User: The target is the GlcG protein from Hyphomicrobiales: MSVMRETLTLSHSGAVQALVAAIAHAEKIGVPQCIFIVDVSGETITSIRMDGAKYLSMHTARAKARTAASSNAPTGTMSFEFGTAAGIASQGGVTHLPGGLPIRFGRRLAGAIGVGSGTGDQDFEVARAALAAIGADAV
The starting binder is a nanobody: QLQLVESGGGLVQAGGSLRLSCTASGSADFMGWFRQGPGKEREFVAVINLDDGGTYYVDSVKGRFTISRDNAKNTLYLQMNSLKSEDTAVYYCAALRLNGGIDEYWGKGTRVTVSS

Computed backbone of the complex, before any changes:
Amino acid sequence: MSVMRETLTLSHSGAVQALVAAIAHAEKIGVPQCIFIVDVSGETITSIRMDGAKYLSMHTARAKARTAASSNAPTGTMSFEFGTAAGIASQGGVTHLPGGLPIRFGRRLAGAIGVGSGTGDQDFEVARAALAAIGADAV
Amino acid sequence: QLQLVESGGGLVQAGGSLRLSCTASGSADFMGWFRQGPGKEREFVAVINLDDGGTYYVDSVKGRFTISRDNAKNTLYLQMNSLKSEDTAVYYCAALRLNGGIDEYWGKGTRVTVSS
Repeated sequence: MSVMRETLTLSHSGAVQALVAAIAHAEKIGVPQCIFIVDVSGETITSIRMDGAKYLSMHTARAKARTAASSNAPTGTMSFEFGTAAGIASQGGVTHLPGGLPIRFGRRLAGAIGVGSGTGDQDFEVARAALAAIGADAV
Repeated sequence: QLQLVESGGGLVQAGGSLRLSCTASGSADFMGWFRQGPGKEREFVAVINLDDGGTYYVDSVKGRFTISRDNAKNTLYLQMNSLKSEDTAVYYCAALRLNGGIDEYWGKGTRVTVSS
């Protein structure tokens, strides 16, 4: 096995474009959000707490983004009881809350987005607007 | 597909002890024990984070139950001491895998009955 491997990662320019689109959509639907865009390792590239968004959503949006990056899947599919237990056991690093999506290009994971402060459907709507804006795979 | 097989359930007197076992056919990121008492919803009992070994318990079992793992045998245990009648339930082993998806796996359960 080589000591080096190539990886696809979202650029900061792409992350900023996704973030701006998410903000615009959140404004359009009138729901201020906390938005995190992370790399494939779950490290934050960019984030925002929109004016009027809930403070606690900075924590949950980050967890949604990190969960989506780690699993390469949308958040929100764990059972309530196991999702709660996993959240406790990871000290808030893993969440069952809906609103996290992987960012993929050509089926390759490049990062993830997490959105908080709305309903689960609103959070996903904002996240999907961000994906569409940068030409990422639909999720 | 991850297979989980529980064993060790049975009838025990209050104050007694029982050890549950769960054999897993593969790896997971979290494993835990859940239980469903008569006429109740399934509830969390204990979970282990297989990455760092951290364990967590519902308050009602703290100090009485211990979750542990034998990595060599790929087996999860629940040591249950000082059993009470309210511990009567079907106990389920469960695993959460976060590799290429978010996948939950559940065993079929093992019955624990605590008599007074």
What is the site like?

Expert: It combines helices and loops. Target M78, F82, A85, A86, I88, A89 and V94 offer a nonpolar surface, alongside polar S71, S79 and E81. Numbering is sequential along each chain, not by an antibody scheme. All structures and changes in binding here are predictions, not measurements.

User: What does the binder substitution L96H do?

Expert: L96 rests against target M78 and F82. Histidine is predicted to diminish binding greatly, and no reliable complex emerges. A polar ring probably suits these greasy neighbours poorly, so leucine stays.

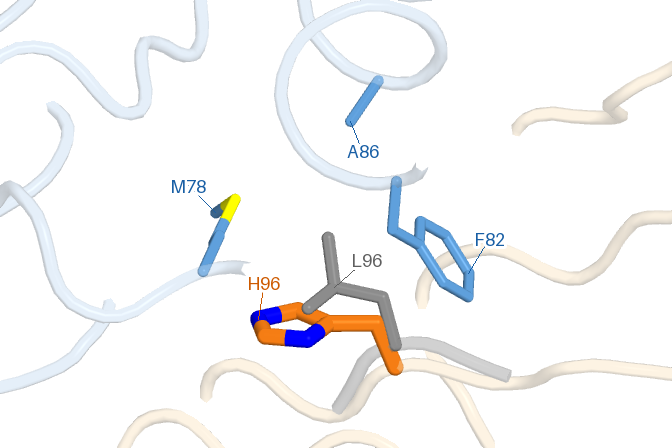
Binder L96H is shown with the old side chain in gray, the new one in orange, and target M78, F82 and A86 in blue. The close-ups each come from a single predicted structure, whose polar contacts are dashed; some don't hold up in repeat predictions, and the text doesn't count them.

User: What about L98F?

Expert: L98 touches target V94. Predicted affinity is about unchanged. Phenylalanine also reaches target S70, S71 and M78, but other contacts disappear, including binder F30 with target F82. The gains and losses may cancel, and the starting design is kept.

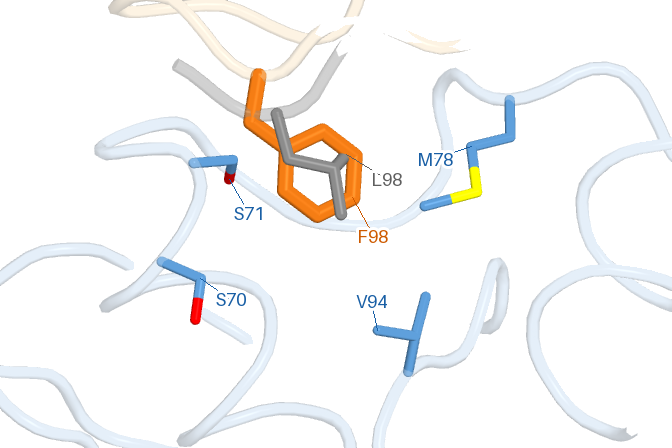
Binder L98F appears with target S70, S71, M78 and V94.

User: And E104G?

Expert: E104 lies against target M78, S79 and F82 and makes hydrogen bonds to S79, including its backbone. With glycine, predicted affinity falls sharply. The binder has no dependable placement, plausibly because the side chain supplying those bonds is gone. Glutamate stays.

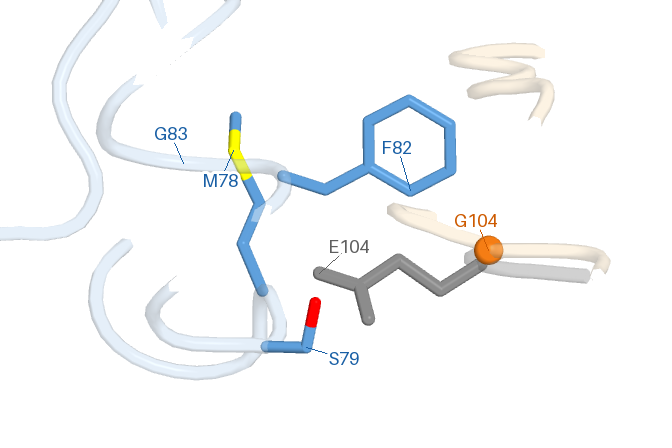
Binder E104G appears with target M78, S79, F82 and G83.

User: How does F30M+L96V fare?

Expert: F30 spans target F82, A86, A89, S90 and V94, while L96 meets M78 and F82. This candidate is far inferior by the score and is dropped. Its arrangement is uncertain. Losing a ring and shortening a side chain could both loosen the packing, but their effects cannot be separated.

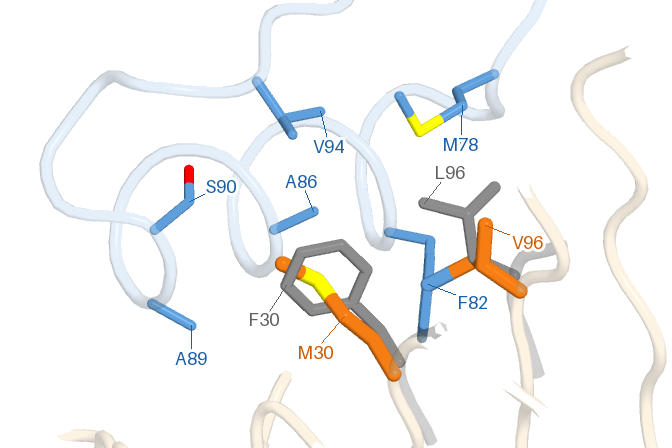
Binder F30M+L96V appears with target M78, F82, A86, A89, S90 and V94.

User: What happens with D51N?

Expert: D51 makes no lasting contact with the target. The substitution is predicted to boost binding, making this the best design so far. Asparagine removes a negative charge but has no stable partner either, and binder V47 and W106 lose contacts. The contacts do not explain the gain.

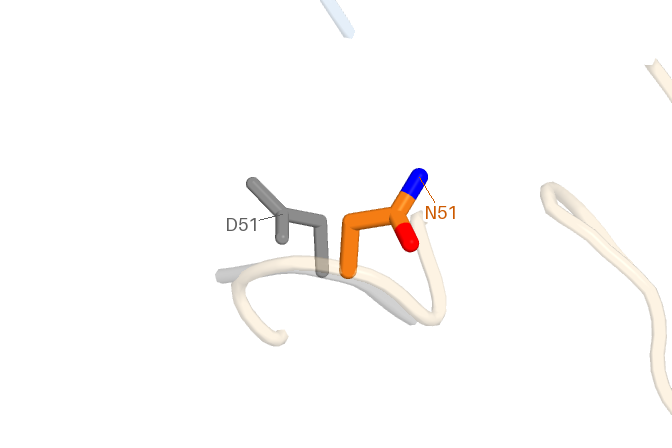
Binder D51N is shown with no target residue near enough to draw.

User: With N51 in place, what does I102S do?

Expert: I102 nestles against target S71, A73 and M78. The candidate is predicted to bind much more weakly, so isoleucine stays. Serine only grazes target T77 and M78, and is probably too small and polar to fill the space.

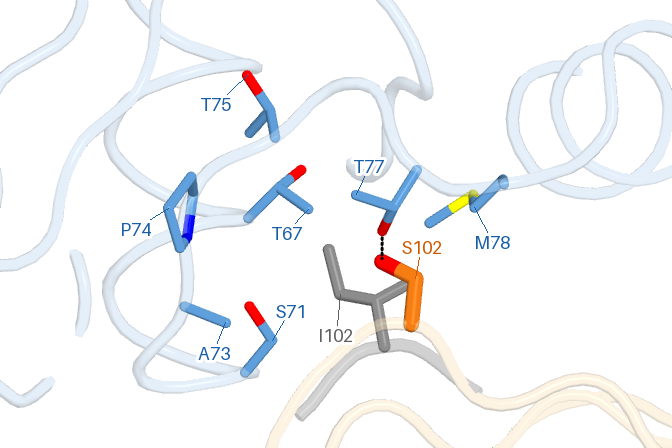
Binder I102S appears with target T67, S71, A73, P74, T75, T77 and M78.

User: And N49D+L96A?

Expert: N49 makes a hydrogen bond to the backbone of target A89, and L96 contacts M78 and F82. Predicted affinity falls steeply, and the pair is discarded. No convincing complex is modelled. Aspartate lacks the amide's hydrogen bond donor and alanine removes nonpolar bulk, so either could contribute.

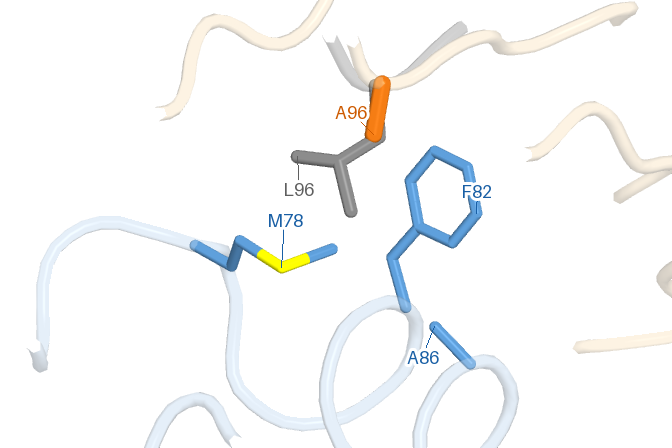
Binder L96A appears with target M78, F82 and A86.

User: What about I102Q+E104R?

Expert: I102 meets target S71, A73 and M78, while E104 bonds to S79 and touches M78 and F82. The pair is predicted to diminish binding severely, and neither is kept. The binder's position is unresolved. Added polarity at 102 or reversed charge at 104 might be responsible.

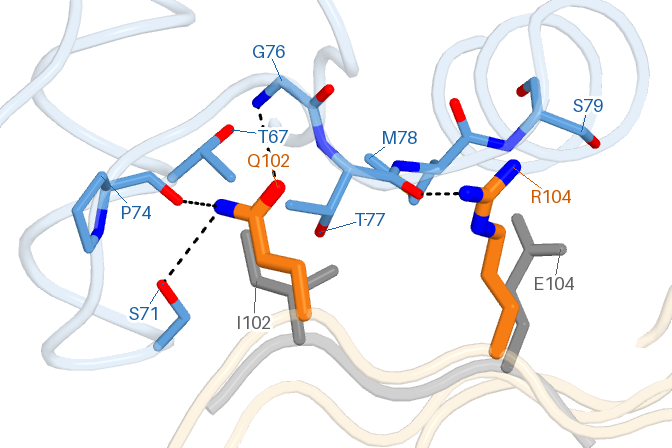
Binder I102Q+E104R appears with target T67, S71, P74, G76, T77, M78 and S79.

User: How does Y56L+L98T compare?

Expert: In the best design so far, Y56 touches target I88, and L98 touches S71 and V94. By the score the pair is far inferior, so it is set aside. There is no trustworthy geometry. Both side chains shrink, which may cost packing at either position.

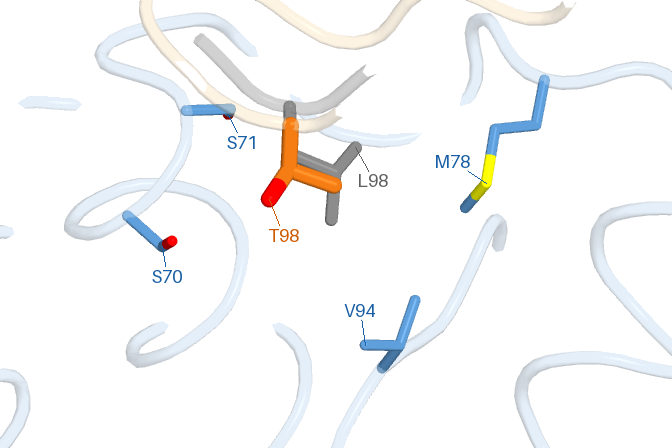
Binder L98T appears with target S70, S71, M78 and V94.

User: And L98S alone?

Expert: This replaces the same leucine beside target S71 and V94. Predicted affinity falls a long way, and the substitution is rejected. The complex cannot be modelled reliably. Since phenylalanine is tolerated and serine is not, this position seems to need nonpolar bulk.

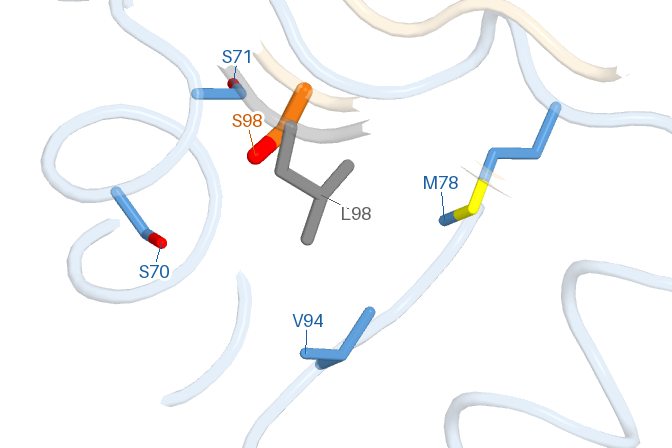
Binder L98S appears with target S70, S71, M78 and V94.

User: What does N49F do?

Expert: It removes the amide that bonds to the backbone of target A89. Predicted binding holds roughly level, and the best design so far stands. The ring lies against target A89 and S90, while binder F30, F34 and L98 give up contacts. The hydrogen bond appears replaceable.

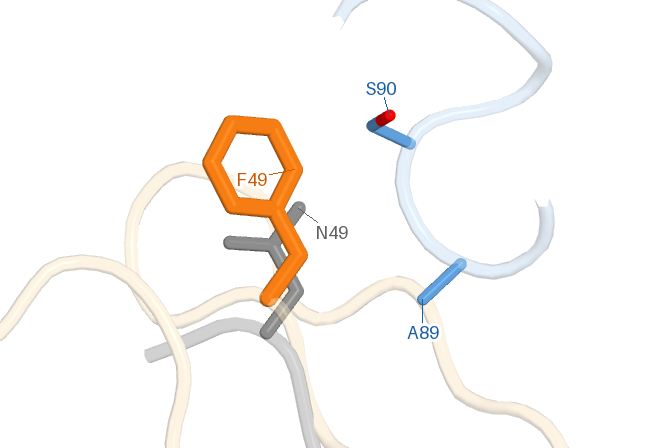
Binder N49F appears with target A89 and S90.

User: What about F30L?

Expert: F30 covers target F82, A86, A89, S90 and V94. With leucine, the nanobody is predicted to bind far more weakly, so phenylalanine stays. No clear binding mode remains. Being nonpolar seems insufficient here, and the broad, flat ring probably matters.

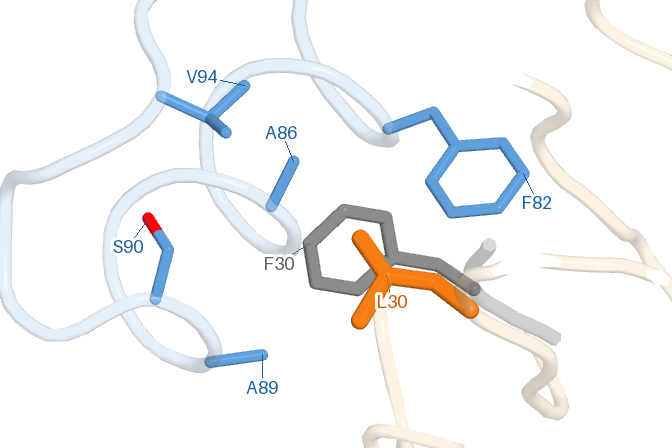
Binder F30L appears with target F82, A86, A89, S90 and V94.

User: How does M31V+E104Y fare?

Expert: M31 only brushes target F82, whereas E104 bonds to S79 and contacts M78 and F82. The candidate is much inferior by the score and is dropped. Its placement is uncertain. Losing the S79 bonds would fit the other substitutions at 104, though M31V may contribute.

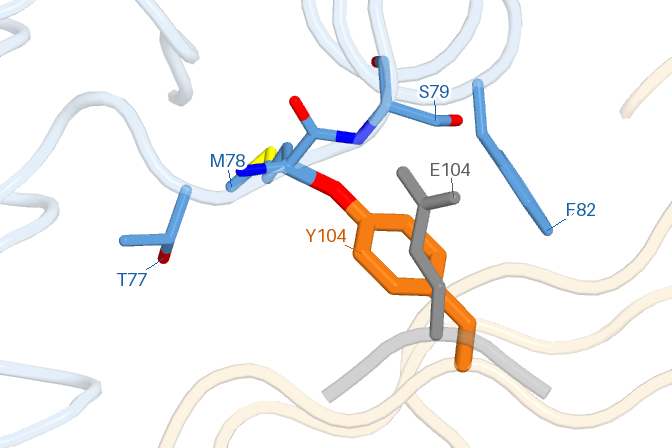
Binder E104Y appears with target T77, M78, S79 and F82.

User: And L98F+D103Y?

Expert: L98 contacts target S71 and V94, and D103 has no consistent target partner. Predicted affinity rises, so both join D51N in the best design so far. F98 reaches target S70, S71, M78 and V94, while Y103 finds no regular contact. Binder N49 loses its hydrogen bond, F30 its contact with target F82, and E104 its packing against S79. L98F alone is neutral in the starting design, which hints at a role for D103Y or the combination, but the contacts do not settle it.

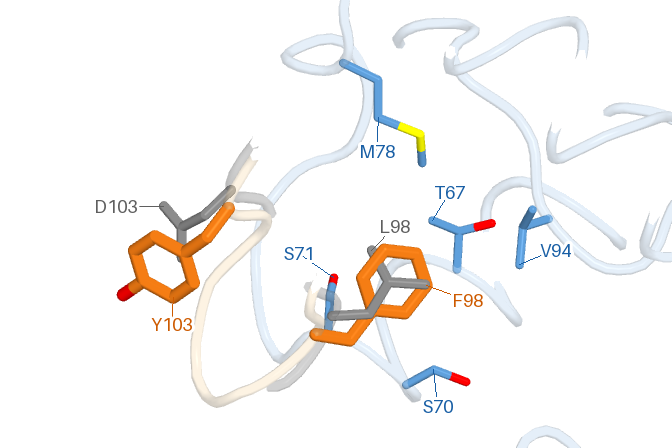
Binder L98F+D103Y appears with target T67, S70, S71, M78 and V94.

User: From there, what does N49M+I102T do?

Expert: N49 now rests against target A89, and I102 against S71 and M78. The pair is predicted to diminish binding greatly and is not kept. M49 touches target S90 and T102 retains only M78, although binder Y56 and E104 gain contacts. Lost bulk at 102 would echo I102S, but N49M may share the blame.

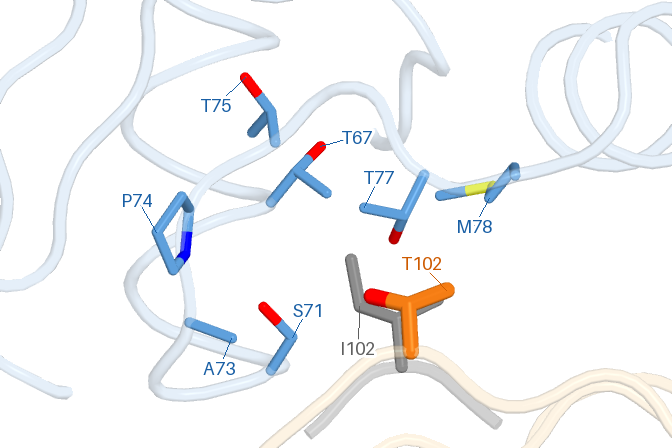
Binder I102T appears with target T67, S71, A73, P74, T75, T77 and M78.

User: What about N49G?

Expert: This removes the side chain touching target A89. The candidate is predicted to bind more tightly and is carried forward. Glycine makes no persistent contact, but binder Y56 regains target A89, and E104 again lies against S79. The extra room may let the interface settle, though those same contacts also return in N49M+I102T and cannot be the whole explanation.

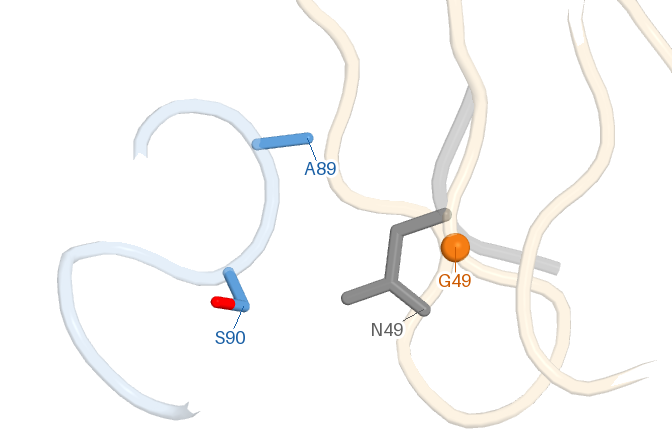
Binder N49G appears with target A89 and S90.

User: Which design is best overall?

Expert: The one carrying N49G+D51N+L98F+D103Y is far superior to the start by the score, and its interface is predicted with confidence. Its sequence is: QLQLVESGGGLVQAGGSLRLSCTASGSADFMGWFRQGPGKEREFVAVIGLNDGGTYYVDSVKGRFTISRDNAKNTLYLQMNSLKSEDTAVYYCAALRFNGGIYEYWGKGTRVTVSS

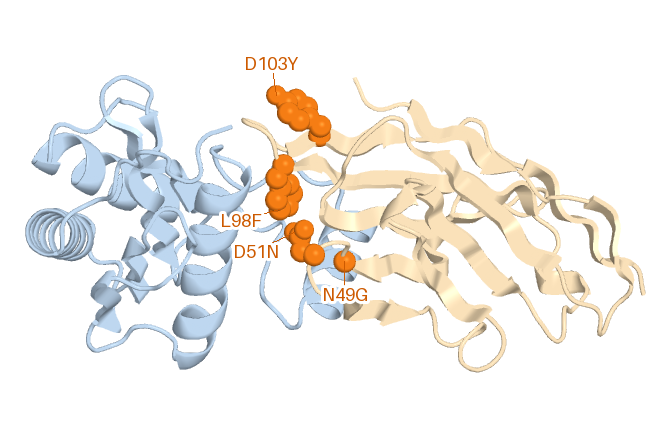
The whole final complex shows the target in pale blue and the binder in pale orange, with side chains that differ from the start as orange spheres.

User: What does this target want from a binder?

Expert: The predictions favor substantial nonpolar side chains over its hydrophobic surface. That means an aromatic ring at binder position 30 against target A86, S90 and V94, leucine at 96 against M78 and F82, leucine or phenylalanine at 98 near S71 and V94, and isoleucine at 102 against S71 and M78. They also favor glutamate at 104, with its hydrogen bonds to target S79.

In the final model, binder F34, F44, V47, Y56 and A94 line the target helix from E81 to A89, and binder G100 and G101 make backbone hydrogen bonds with target S71, though none of these is varied alone. Binder position 49 needs no side chain. The favored design also loses aspartates at 51 and 103, for reasons the contacts leave open.

The predictions argue against small or polar residues at 96, 98 and 102, against losing the ring at 30, and against replacing E104.